Substitutions in a minibinder against ribosomal protein S25e

The starting design is a helical minibinder of 89 residues, for which the calculation finds no reliable placement on the target, 30S ribosomal protein S25e from Thermoprotei. All structures and binding outcomes here are computed predictions, not measurements.

Target sequence: MVRNKPGKKESSGASRVSIASQIDLTLELIKRFERDLKRGAFNILTPYTLAQAYNIRISVAKKLLREAANRKLLVLYSGGRTPIYIKA

Starting design: SILDELRALRRLVKRYRHPVRSIFVSLLNQLEGRADMARRERDRRNKREALREIEDILSFIDRKAPRKMRDVKRRARRIIRRVRRLMNQ

In silico complex, binder last:
């Protein structure tokens, strides 16, 4: 989750994903996640981990994880209701 | 408490030198935060969902832990039973 700091002039987007990215999977969100993965920000991922990190819906986090796995950035380590992914 | 049990399980896992160690420790660290949130949660549906997530991750640990890590598997199963009891209240 990214939040605005106190005392800063409120403008959208400076420390958070767009509203569109919060409710659906966007190219912007995918590109940000790719950068964060390459930077080593994440080890082991569940949808909860990602939803909290980006302040996005669980459904969006699940879509992001599936897309990253399709792009071979992640490997599905355990399937089911709470899927677990690791870096490829 | 569930939180105390997760911490004890994490300590057990840390005693091993095995490739799954880092994966399990990372997952248990995440579950400790989730258990703390579940304890504080007033909405019964949200609490149940958090507990279900804890159960799912512990089931994964039980399934993936090698047979030589019998104490880890036994502890995970015990916590799962406690979590299921809490969800069925």
């Amino acid at each position: 989750m990214v939040r605005n700091k106190p005392g800063k002039k409120e403008s959208s987007g400076a420390s958070r994903v767009s509203i569109a990215s919060q409710i659906d999977l966007t190219l912007e969100l995918i590109k940000r996640f790719e950068r964060d993965l390459k930077r080593g920000a994440f080890n082991i991922l569940t949808p909860y981990t990602l939803a909290q990190a980006y302040n996005i819906r669980i459904s969006v986090a699940k879509k992001l994880l599936r897309e990253a796995a399709n792009r071979k950035l992640l490997v599905l380590y355990s399937g089911g209701r709470t899927p677990i992914y690791i870096k490829a | 408490s569930i939180l105390d049990e997760l911490r004890a399980l994490r300590r057990l896992v840390k005693r091993y030198r095995h490739p799954v160690r880092s994966i399990f420790v990372s997952l248990l660290n995440q579950l400790e935060g989730r258990a703390d949130m579940a304890r504080r949660e007033r909405d019964r549906r949200n609490k149940r969902e958090a507990l279900r997530e804890i159960e799912d991750i512990l089931s994964f640990i039980d399934r993936k832990a090698p047979r030589k890590m019998r104490d880890v598997k036994r502890r995970a199963r015990r916590i799962i039973r406690r979590v299921r009891r809490l969800m069925n209240q």

Each design is built from and compared with the working design, the best one so far. Substitutions are always in the binder.

(1) R34K+E53D+F60A is favored by the calculation over the starting design and becomes the working design. The binder now takes a defined position: K34 in helix 2 rests against target Y48, while in helix 3, D53 grazes target T82 and A60 grazes target strand residues S78 and I84. Removing the bulky phenylalanine may let helix 3 approach, but the three effects cannot be separated.

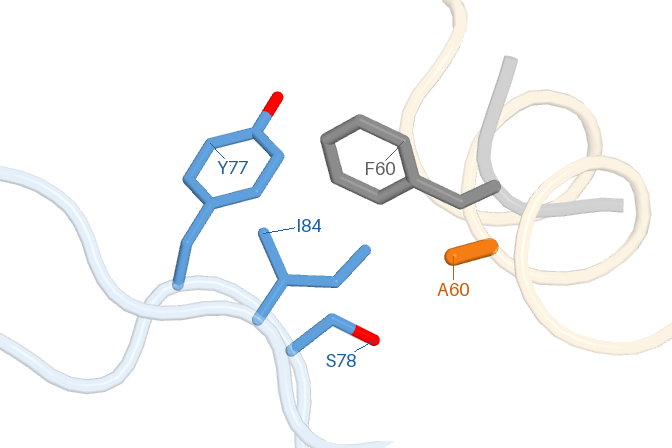
F60A near target Y77, S78 and I84, with the old side chain in gray, the new one in orange and target residues in blue. Only one of the repeated predictions is pictured each time, with dashes for its possible hydrogen bonds; a bond that most other predictions lack is treated as absent in the text.

(2) With Q30A, predicted affinity falls sharply. Binder Q30, in helix 2, hydrogen-bonds to the backbone of target loop residue I44. Alanine has no side-chain amide to make this bond, and the binder loses its defined position, suggesting that the bond is an anchor.

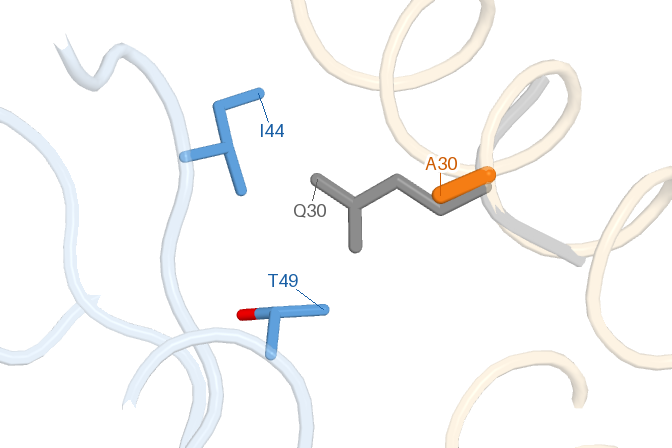
Q30A laid onto the earlier design's pose, with target I44 and T49.

(3) K34Y leaves predicted affinity about the same, and lysine stays. Tyrosine lies against target Y48 as lysine does, and binder Q30 gains a hydrogen bond to target T49. Neither the ring nor the added bond yields an evident net benefit.

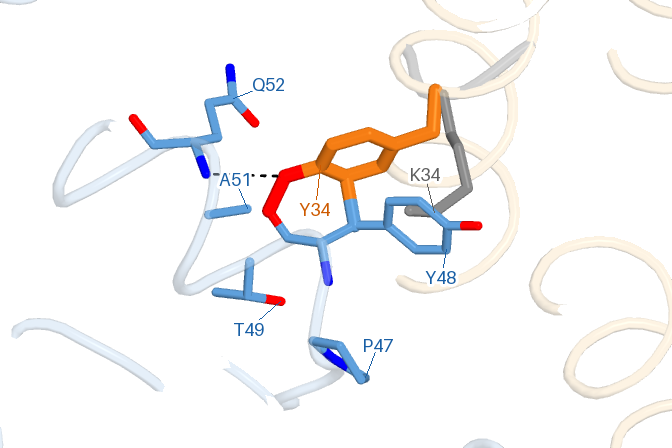
K34Y near target Y48 and T49, with the old binder laid onto the new pose.

(4) R52E+D56L+K64R, all in helix 3, is strongly disfavored by the calculation. In the working design, R52 sits near the like charge of target R81, D56 forms a salt bridge with that arginine, and K64 hydrogen-bonds to the backbone of target Y77. The variant cannot be placed reliably. Losing the salt bridge may outweigh any relief of repulsion, although no substitution is isolated.

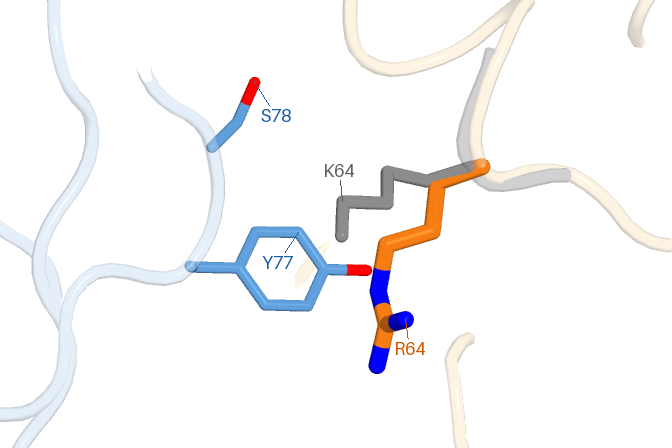
K64R laid onto the earlier design's pose, with target Y77 and S78.

(5) Predicted affinity is far lower for D56W, which has no settled binding mode. Besides pairing with target R81, binder D56 hydrogen-bonds to and rests against target T82. Tryptophan is large and uncharged, so this loop probably calls for a compact acidic partner.

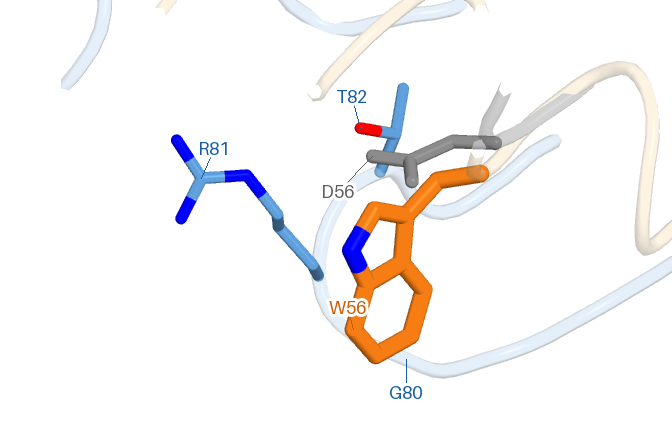
D56W beside target G80, R81 and T82.

(6) M37F, in helix 2, is about level by the score and is not kept. Methionine only brushes target Y48, and phenylalanine makes no persistent target contact, consistent with a position at the margin of the interface.

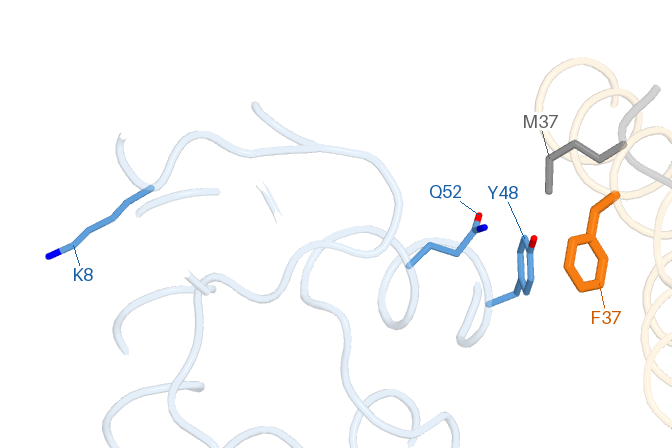
M37F with target K8, Y48 and Q52.

(7) Predicted affinity rises with D53H, which enters the working design. Aspartate makes only marginal contact with target T82, whereas histidine reaches from helix 3 to lie against target Y48. Its ring plausibly offers the tyrosine a better packing surface than a short carboxylate does.

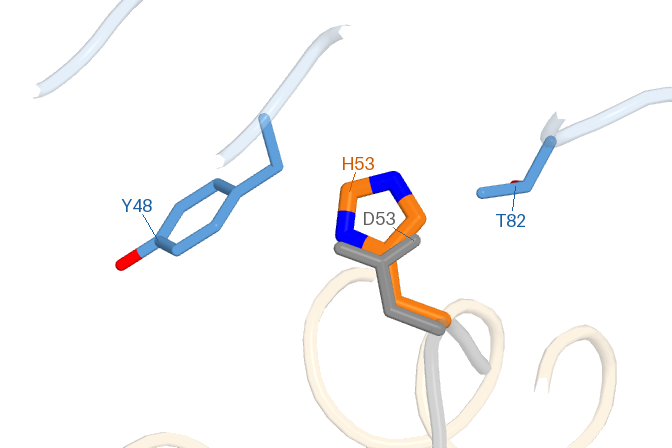
D53H with target Y48 and T82.

(8) E55D+I57L+A60I, in helix 3, is far inferior by the score. Beforehand, binder E55 forms a salt bridge with target R81, binder I57 packs against target I84, and binder A60 skims target S78 and I84. Afterward, no dependable pose remains. A shorter acid, altered branching or extra bulk near the target strands could each be responsible.

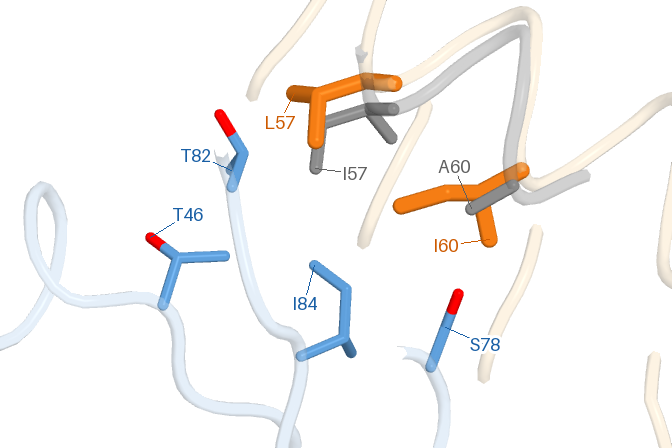
I57L and A60I with target T46, S78, T82 and I84.

(9) The calculation strongly disfavors K64Y. Lysine lies along target Y77 and S78 and hydrogen-bonds to the backbone of the former, while the tyrosine variant has no clear placement. A rigid aromatic ring may fit poorly against this strand.

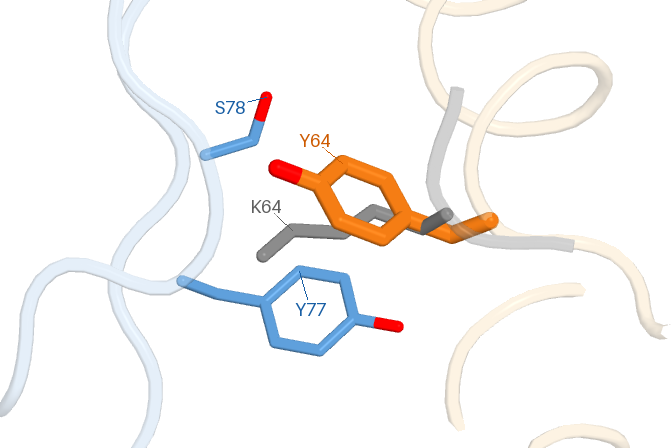
K64Y beside target Y77 and S78.

(10) For K64T, predicted affinity is essentially unchanged, so lysine is retained. Threonine still packs against and hydrogen-bonds to target Y77, although packing with target S78 is lost. Positive charge therefore seems dispensable here, and the tyrosine result more likely reflects shape or bulk.

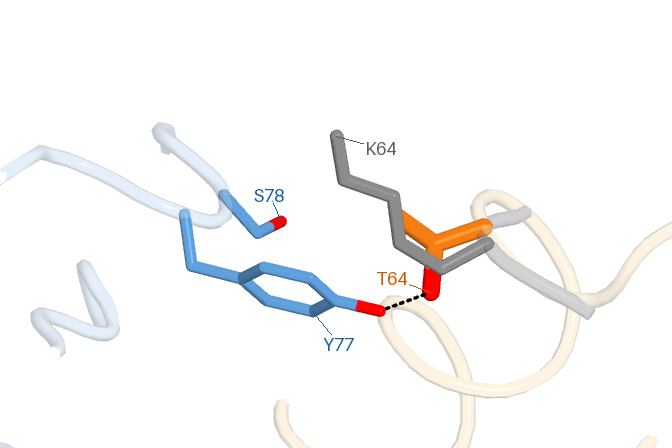
K64T beside target Y77 and S78.

(11) S26E+R52Q+I57V is superior by the score, and all three substitutions are carried forward. In helix 2, E26 meets target I44 as serine does. Binder Q52 keeps the packing against target R81 without arginine's like charge, while the smaller V57 trades packing on target I84 for light contact with target T46, T82 and I84. Relief of repulsion is a plausible explanation, but it is not tested alone.

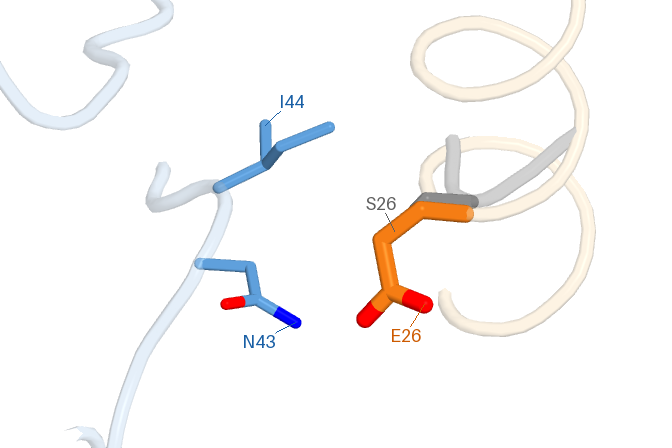
S26E with target N43 and I44.

(12) With H53L+A60Y+K64F, predicted affinity falls steeply. The binder no longer docks convincingly, whereas the working design sets H53 against target Y48, A60 near target S78 and I84, and K64 along target Y77. The ring at binder position 64 recalls K64Y, though added bulk at 60 or loss of the histidine may also contribute.

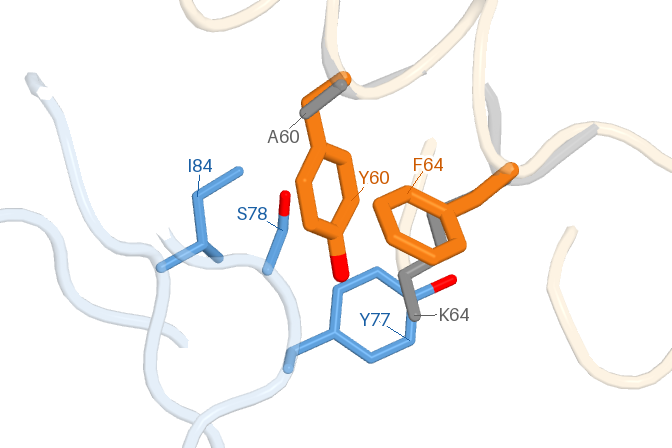
A60Y and K64F laid onto the earlier design's pose, with target Y77, S78 and I84.

(13) Predicted affinity is lower for A60H. Where alanine makes only glancing contact, histidine hydrogen-bonds to target S78 and the backbone of target T82, and packs against target S78, G79 and I84. Binder R63 also gains a hydrogen bond to the backbone of target G79. These added contacts do not explain the decline; crowding or the cost of burying a polar ring might.

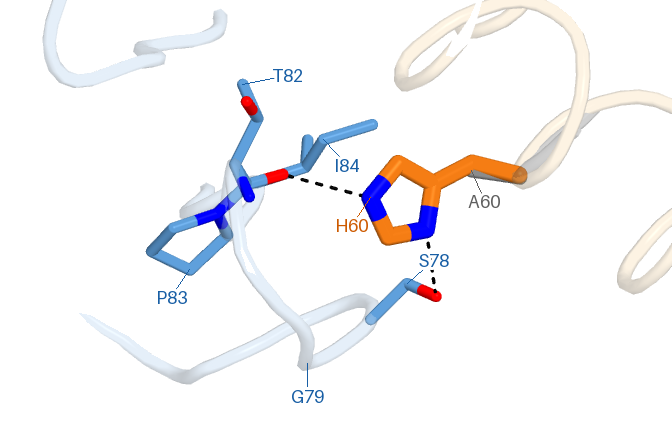
A60H among target S78, G79, T82, P83 and I84.

(14) K34I is strongly favored by the calculation and joins the working design. Both side chains rest against Y48 in a target helix, but the compact, nonpolar isoleucine may match its ring more closely. Elsewhere, binder E49 gains packing against target I58 and binder Q30 loses packing against target T49, so a shift in seating may contribute.

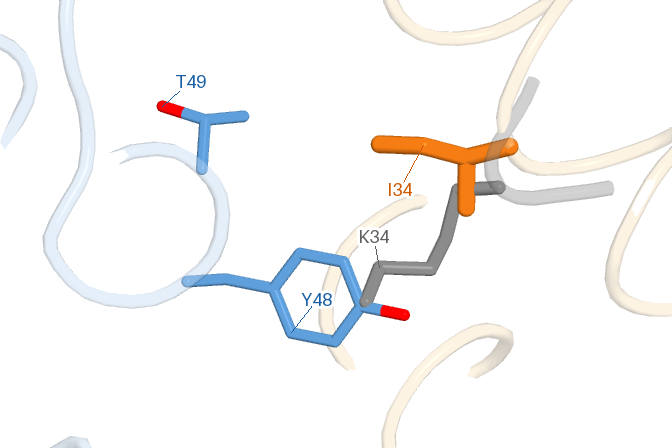
K34I with target Y48 and T49.

(15) I34L is inferior by the score. Leucine still meets target Y48, and binder H53 gains packing against target T82, so the contacts offer no clear cause. Because the two side chains are isomers of similar hydrophobicity, the preference probably concerns shape, with isoleucine branching nearer the backbone.

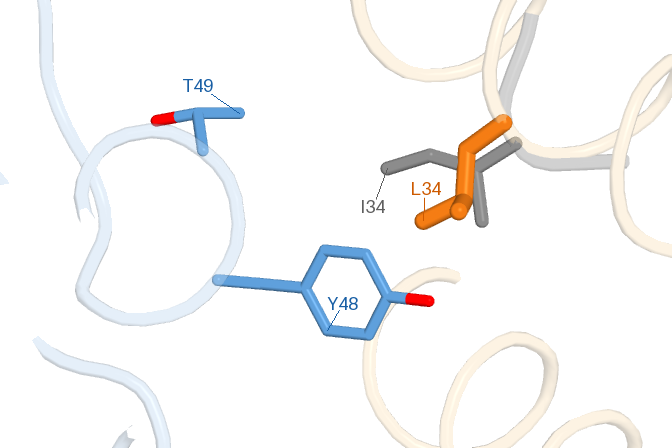
I34L with target Y48 and T49.

(16) E26S+R39E+H53D has far lower predicted affinity and no well-defined pose. In the working design, E26 rests on target I44, R39 in helix 2 has no lasting target contact, and H53 hydrogen-bonds to target T46 while packing against target T46 and Y48. Design 7 points to loss of the histidine as a likely cause, although the other substitutions may add to it.

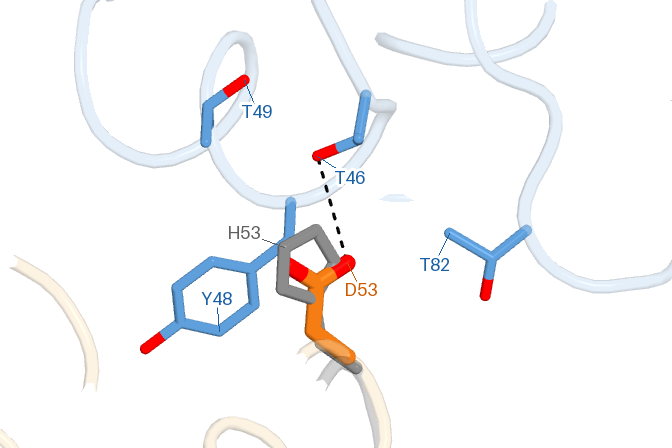
H53D with target T46, Y48, T49 and T82.

(17) A50I, in helix 3, is disfavored by the calculation. Alanine scarcely reaches target Y48; isoleucine packs against it, but binder E49 loses its own contact with that ring. The larger side chain may displace a useful neighbor.

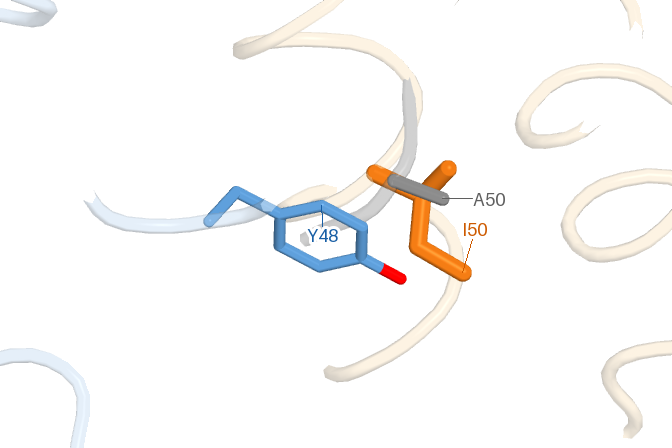
A50I beside target Y48.

Design 14 is the best overall, with a confidently predicted interface and far higher predicted affinity than the starting design. It differs from the start by S26E+R34I+R52Q+E53H+I57V+F60A.

Final design: SILDELRALRRLVKRYRHPVRSIFVELLNQLEGIADMARRERDRRNKREALQHIEDVLSAIDRKAPRKMRDVKRRARRIIRRVRRLMNQ

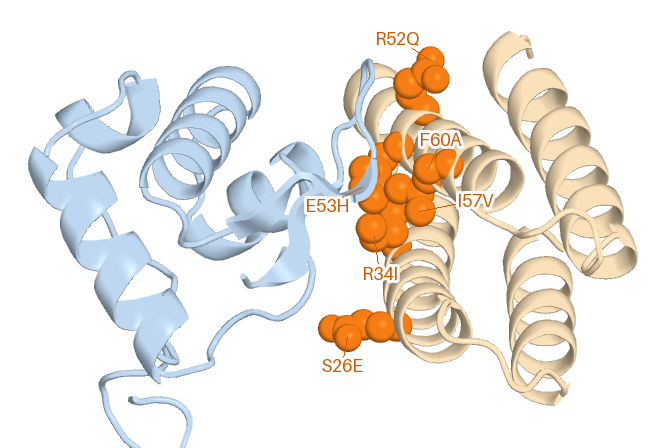
The whole final complex, with the target in pale blue, the binder in pale orange and side chains that differ from the start as orange spheres.

The predictions favor a binder whose second and third helices cover target Y48, the loops around target I44 and R81, and the adjoining strands. At target Y48, the clearest preferences are isoleucine at binder position 34 and histidine at 53, which also hydrogen-bonds to target T46. Binder E49 adds packing against target Y48 and I58. The backbone of target I44 is served by glutamine at binder position 30. Binder I23, E26 and L27 pack around that same target residue, though none is tested singly.

Opposite target R81 and T82, the predictions favor aspartate at binder position 56 and, less certainly, neutral glutamine at 52. Along the target strands, they favor a small residue at binder position 60 and accept lysine or threonine at 64 as a hydrogen-bonding partner for target Y77, while binder R63 bonds to target S78. They argue against removing the polar anchors at binder positions 30 and 56, placing an aromatic ring at 64, or enlarging the alanines at 50 and 60, even when the larger side chain makes new contacts.